Fitting a nanobody to an Mth938-like protein

An asparagine sits in a short loop between a helix and a strand of an Mth938-like domain-containing protein from Gammaproteobacteria. That protein was the target here, and the starting binder, a nanobody of 118 residues, was modelled with several side chains gathered around the asparagine. Every structure and every effect on binding described below was predicted by computation rather than measured.

Target sequence: MQFSKEKNLDTSIRSVESGRILVGEEYISHSLVLNADEIIGRWMGPNADHTSFDQIKYILEKEPDVIIFGTGDKSVIPQRNLVFDLAKKNIGIEVMTSTAAAKTFNILISEGRNPVAIIIID

Starting nanobody: QVQLVESGGGLVQPGGSLRLSCVASGFTSSDYIQNWFRQAPGKEREFVAGVYTSSNLIYYADSVKGRFTVSRDDAKNTVYLQMNSLKPEDTGVYYCKRKDFGSGLALWGQGTQVTVSS

Computed backbone of the complex, before any changes:
Amino acid sequence: MQFSKEKNLDTSIRSVESGRILVGEEYISHSLVLNADEIIGRWMGPNADHTSFDQIKYILEKEPDVIIFGTGDKSVIPQRNLVFDLAKKNIGIEVMTSTAAAKTFNILISEGRNPVAIIIID
Amino acid sequence: QVQLVESGGGLVQPGGSLRLSCVASGFTSSDYIQNWFRQAPGKEREFVAGVYTSSNLIYYADSVKGRFTVSRDDAKNTVYLQMNSLKPEDTGVYYCKRKDFGSGLALWGQGTQVTVSS
Repeated sequence: MQFSKEKNLDTSIRSVESGRILVGEEYISHSLVLNADEIIGRWMGPNADHTSFDQIKYILEKEPDVIIFGTGDKSVIPQRNLVFDLAKKNIGIEVMTSTAAAKTFNILISEGRNPVAIIIID
Repeated sequence: QVQLVESGGGLVQPGGSLRLSCVASGFTSSDYIQNWFRQAPGKEREFVAGVYTSSNLIYYADSVKGRFTVSRDDAKNTVYLQMNSLKPEDTGVYYCKRKDFGSGLALWGQGTQVTVSS
């Protein structure tokens, strides 16, 4: 069941805090996946260093040009095969702390680009 | 105006070599993914090799590893495909495709024909 009513959802990430993230006017206390139009869902997968292409393949239905992966408080290195599989489809992936990912995501959506962000919330 | 232009195709004997060029005009960014694809008659276009500049990655399809090399010259906005030890199976139209992260644009080139035949 969808509780949503028609509203102009703002998916801008207004803050990243310990244990939660403010998206538009809603605090969310779990890892999530979002684009310019919607919160796509809860992220149930691992951090970027253990994420496989199969775990993010469903995101490709949103036709992203880049995936922004926020890794929480510390940097990790993504698996090479993940980067390769996306690059073969001309899709970029950039991995950074969740705070940096939020800032990058906001910039890209304000420019009219088509990112998808995966944000780890501890 | 932005465009990609492939060149360097031709007719070559098995075991020979060719060097393809893909010149990107109208782009100023150094942050891009540029892939080579090929299409044989009656077949689907398939990935051959590519470069993802910000990740410093060069990658190849298994069928061409060890025979083909991707390189680039950023001063000329050109990505190259050096093709050695060519086989009849390498025959097809070779296309480059660029996703440019500075402009957000994705473009295909028009293709260049490679024919490997005795």

Residues are numbered sequentially along each chain, without an antibody numbering scheme. The target's asparagine, N90, met I33 and N35 from the nanobody's first binding loop, CDR1, and K97 and K99 from its third, CDR3. On one side, CDR2 covered the target's helix residues V83, F84 and A87. On the other, CDR3 reached the target's charged loop residues D65 and R113. A script made each variant by editing the parent sequence, meaning the best design up to that point, and each was judged against that parent.

N35D, in CDR1, was strongly disfavored by the calculation. The binder's asparagine had hydrogen-bonded to the target's N90 and to the backbone of A87 and K88, whereas the aspartate variant could not be placed reliably on the target. Aspartate has nearly the same shape but is charged and cannot donate a hydrogen bond, which probably suits the backbone carbonyls at a helix end poorly.

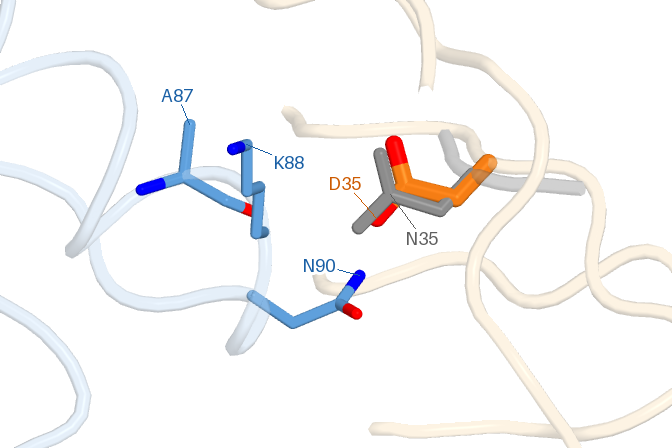
N35D is laid onto the parent's pose, with the old side chain in gray, the new one in orange and target residues A87, K88 and N90 in blue. The close-ups each come from a single predicted structure, whose polar contacts are dashed; the text counts only contacts that most of the models share.

The calculation also heavily disfavored N35Q at the same position. Glutamine keeps the amide that made those hydrogen bonds, yet no dependable binding geometry emerged. Its extra methylene may push the amide past its partners, suggesting that this spot needs a particular reach as well as a particular chemistry.

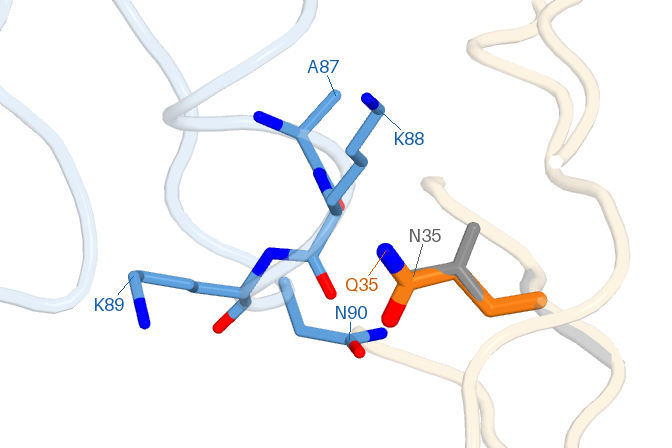
N35Q is overlaid on the parent's pose beside target residues A87, K88, K89 and N90.

In CDR3, K99H was disfavored by a wide margin. The lysine had rested against the target's D65 and N90 and formed a salt bridge with D65, but with histidine the model of the complex became uncertain. A shorter, mostly neutral ring is plausibly a poor substitute for a flexible, positive chain beside an aspartate.

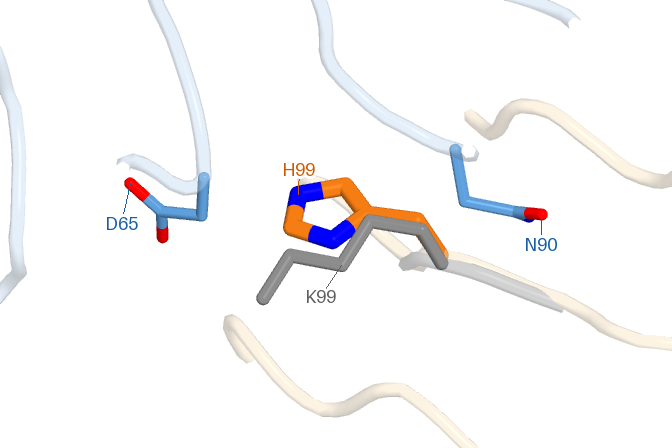
K99H is superimposed on the parent's pose with target residues D65 and N90.

Y52Q, in CDR2, was sharply disfavored. The tyrosine had lain against the target's V83 and G92 while hydrogen-bonding to the backbone of I93, linking helix to strand. The glutamine variant found no convincing placement. Glutamine can form hydrogen bonds, so what it lacked may have been the ring's broad surface and reach.

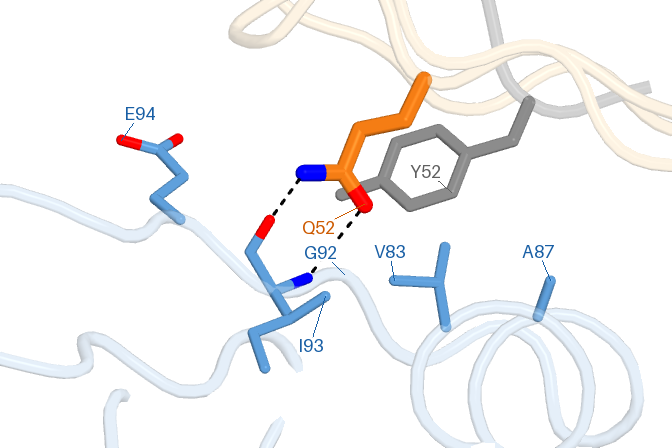
Y52Q is shown among target residues V83, A87, G92, I93 and E94.

Y52F was disfavored too, though less severely. Phenylalanine retains a ring that could cover the target's V83 and G92 but has no hydroxyl to offer the I93 backbone, and its position on the target was again uncertain. The milder penalty suggests that the ring supplies part of the tyrosine's value and the hydroxyl another part.

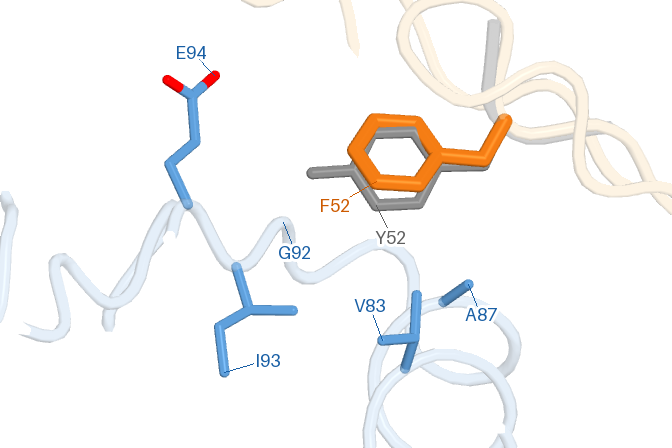
Y52F is laid onto the parent's pose near target residues V83, G92 and I93.

With Y52A, the variant was strongly disfavored by the calculation. Alanine removes both the ring and the hydroxyl, and no trustworthy arrangement of the complex remained. This fits the same reading, since both replacements without a ring fared worse than the one that kept it.

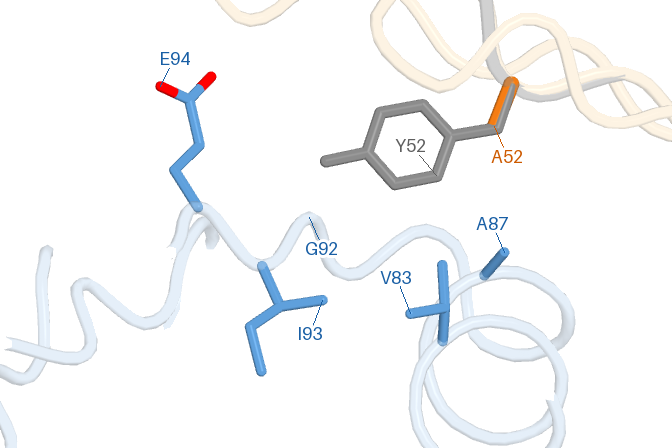
Y52A is overlaid on the parent's pose near target residues V83, G92 and I93.

Further along CDR2, Y59F was heavily disfavored. The binder's tyrosine had leaned on the target's F84 and A87, and the variant could not be positioned with confidence. Phenylalanine should be capable of similar packing, so these contacts do not explain why losing the hydroxyl cost so much.

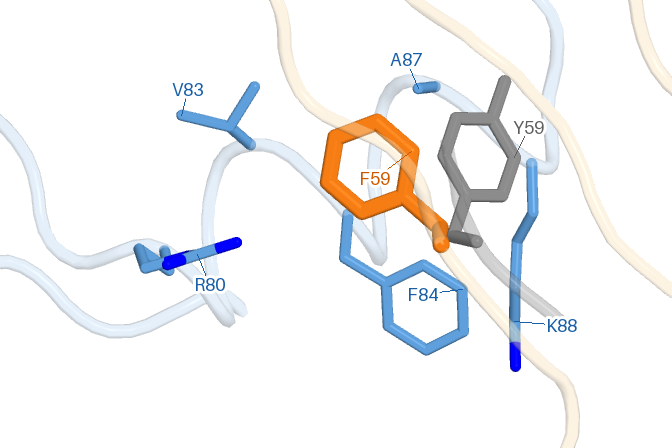
Y59F appears with target residues R80, V83, F84, A87 and K88.

The calculation strongly disfavored R98G in CDR3. The arginine had only grazed the target's N90, yet the glycine variant had no reliable bound model. So slight a contact hardly accounts for the result. One possibility is that glycine loosened the base of the loop, where the binder's K97 and K99 were held against N90.

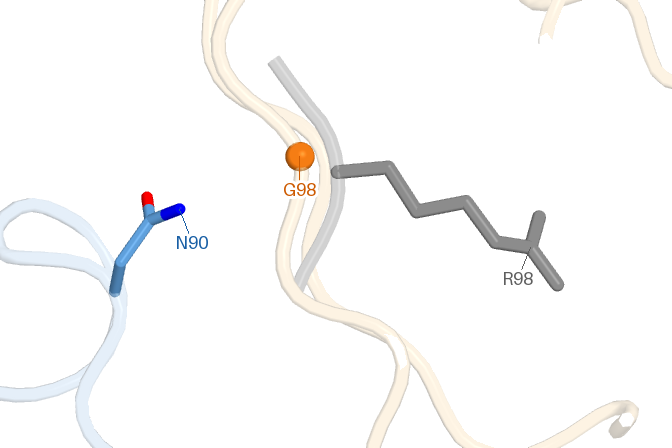
R98G is shown next to target residue N90.

S55Y, in CDR2, was strongly favored by the calculation. Serine had scarcely reached the target's V83, while tyrosine settled against both P78 and V83 and hydrogen-bonded to the backbone of I93. Elsewhere, the binder's N35 gained packing against the target's N90, and its L57 lost contact with V83. The larger side chain probably helped by covering unused nonpolar surface while presenting a polar group to the strand. This variant became the parent sequence.

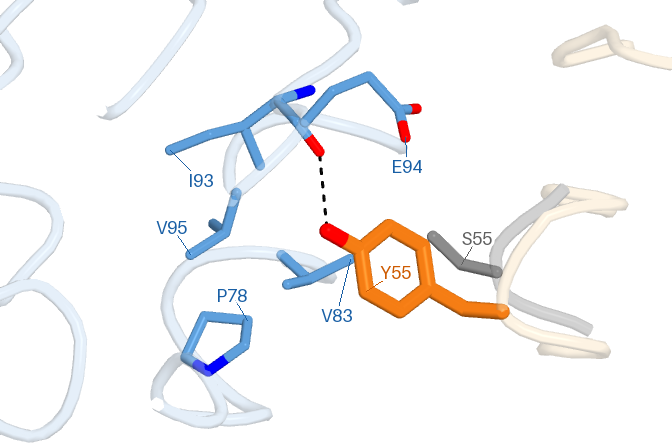
S55Y is shown with target residues P78, V83, I93, E94 and V95.

On that new parent, S103T in CDR3 was neither favored nor disfavored, and it was not kept. Serine and threonine each only brushed the target's R113, so the added methyl group apparently had little to act on.

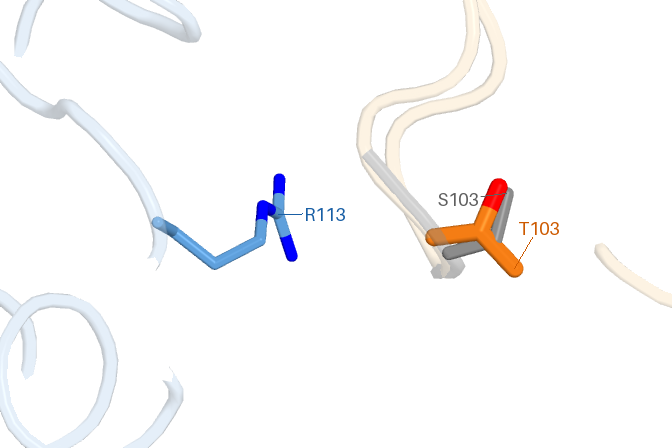
S103T appears beside target residue R113.

G104D, at the next CDR3 position, was disfavored. Glycine had made only glancing contact with the target's D65 and R113. Aspartate pressed against R113 and formed a salt bridge with it, but also brought its negative charge close to D65. That repulsion, or the loss of glycine's backbone freedom, may have outweighed the new pairing. A salt bridge has to be weighed together with the other charges around it.

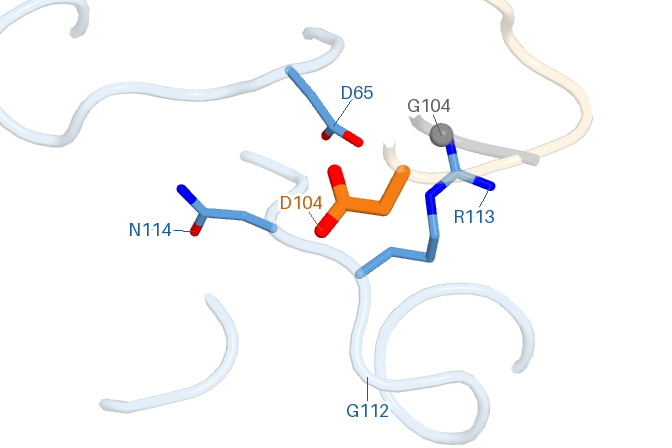
G104D is shown among target residues D65, G112, R113 and N114.

The calculation was indifferent to K97I, at the start of CDR3, so the parent sequence kept its lysine. That lysine had both packing and a backbone hydrogen bond with the target's N90, and isoleucine retained only the packing. The binder also lost the packing of N35 against N90 and the salt bridge from K99 to D65. These losses carried no evident cost, a reminder that not every modelled contact is essential.

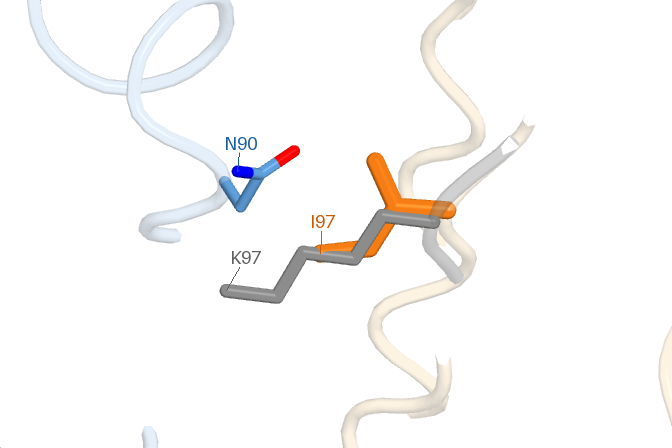
K97I is shown with target residue N90.

G102E, also in CDR3, came out about level with the parent sequence and was not carried forward. Where glycine had hardly met the target's R113, the glutamate variant made a backbone hydrogen bond to it. No salt bridge appeared, and the added bond brought no clear predicted benefit.

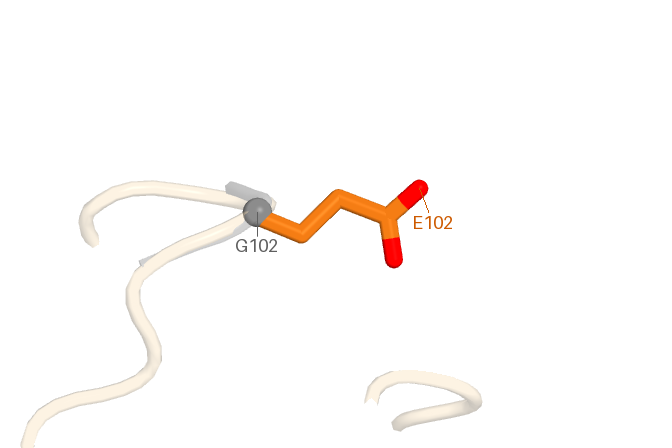
G102E is shown in close-up, with no target residue near enough to be drawn.

Back in CDR2, Y55H left the prediction essentially unchanged, and tyrosine stayed. Histidine preserved the contact with the target's V83 and the hydrogen bond to the I93 backbone but no longer reached P78. The binder's L57 regained V83, while its N35 stopped packing against N90. Since both rings served where serine had done much less, the useful feature seems to be an aromatic side chain that can hydrogen-bond to the strand.

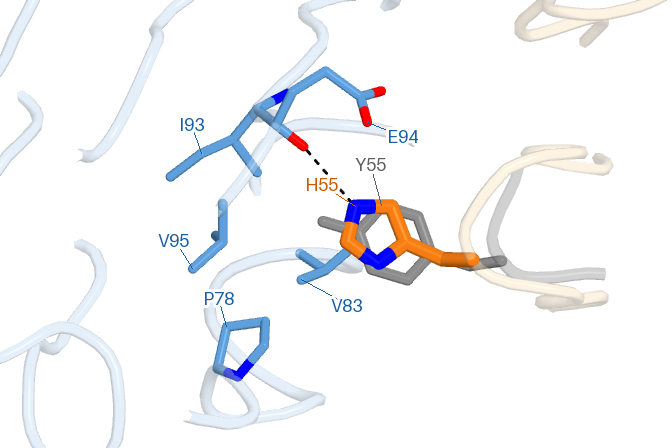
Y55H appears with target residues P78, V83, I93, E94 and V95.

G104E, in CDR3, was disfavored by the calculation. In place of glycine's faint contacts with the target's D65 and R113, glutamate put a negative charge near D65 and made no bridge to R113. Both acids therefore lost ground, with or without a salt bridge. Repulsion from D65 is a likely shared cause, although a need for glycine itself would fit as well.

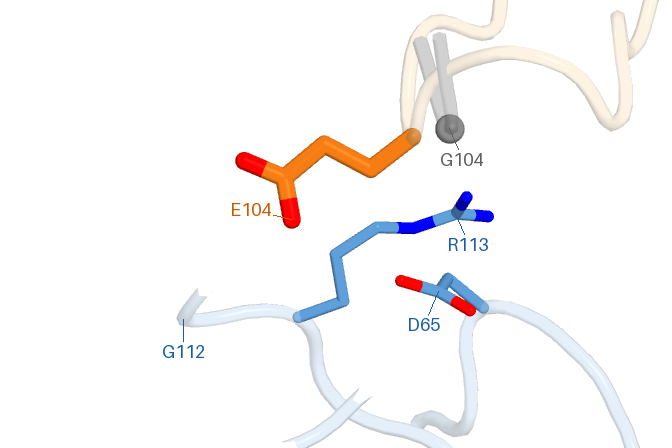
G104E is shown near target residues D65, G112 and R113.

The calculation disfavored S103W, one position earlier. Despite its bulk, tryptophan only skimmed the target's R113, as serine had, and the binder's K99 lost its salt bridge with D65. The same bridge had vanished without penalty in K97I, so the contacts leave this result largely unexplained. The large ring may have disturbed the loop in a way that threonine did not.

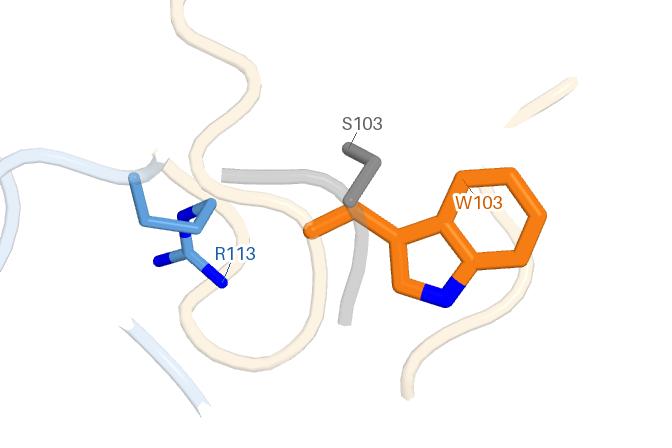
S103W appears next to target residue R113.

F101R, in CDR3, was favored by the calculation. Phenylalanine had sat against the target's V66 and G92. Arginine instead lay along E94 and formed a salt bridge with it, keeping the backbone hydrogen bond to R113. The binder's I33 also gained a backbone hydrogen bond to the target's N90, while its Y52 lost a hydrogen bond to E94. Pairing with the strand's glutamate was probably worth more than the nonpolar contacts given up, and the edit was kept.

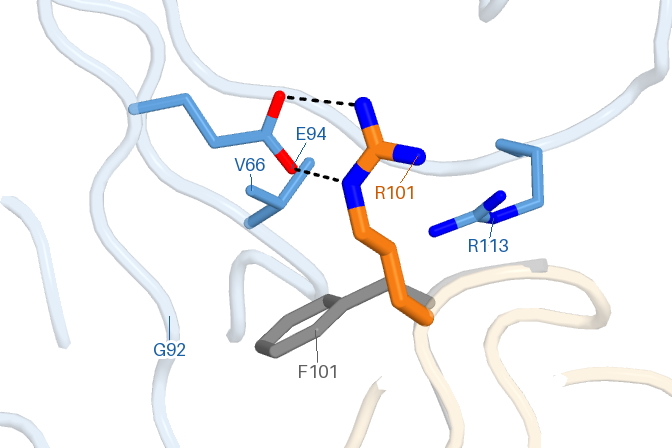
F101R is shown with target residues V66, G92, E94 and R113.

The best design overall carried S55Y and F101R. The calculation strongly favored it over the starting nanobody, and its interface was predicted with confidence.

Final nanobody: QVQLVESGGGLVQPGGSLRLSCVASGFTSSDYIQNWFRQAPGKEREFVAGVYTSYNLIYYADSVKGRFTVSRDDAKNTVYLQMNSLKPEDTGVYYCKRKDRGSGLALWGQGTQVTVSS

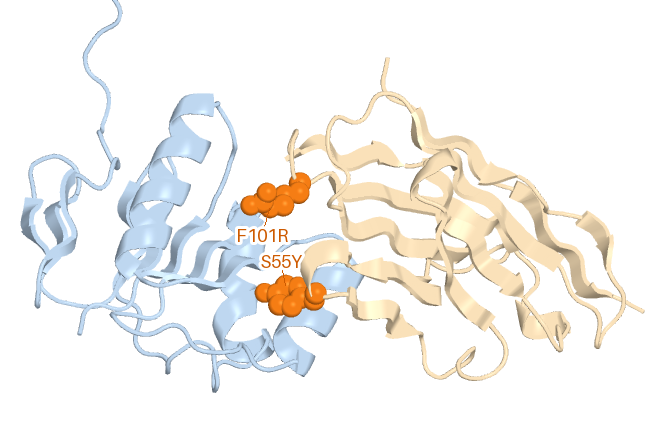
The whole final complex is shown with the target in pale blue, the binder in pale orange and the side chains that differ from the start as orange spheres.

For this target, the predictions favor a binder that meets the N90 loop with closely fitted polar groups. That means asparagine at binder position 35, hydrogen-bonding to N90 and the end of the helix, and lysine rather than histidine at 99, beside the target's D65. The binder's I33, F47 and L57 added packing, though they were never varied. Over the target's nonpolar helix face and the adjoining strand, the predictions favor aromatic rings with a polar group: tyrosine at binder positions 52 and 59, and tyrosine or histidine at 55, with 52 and 55 bonding to the target's I93 backbone. At binder position 101, they favor arginine, long and positive enough to pair with the target's E94.

The predictions argue against changing the charge or length of the binder's N35, removing the hydroxyl from Y52 or Y59, and placing glycine at 98, tryptophan at 103 or an acid at 104, close to the target's D65. Isoleucine at 97, glutamate at 102 and threonine at 103 were tolerated but offered no expected gain in binding.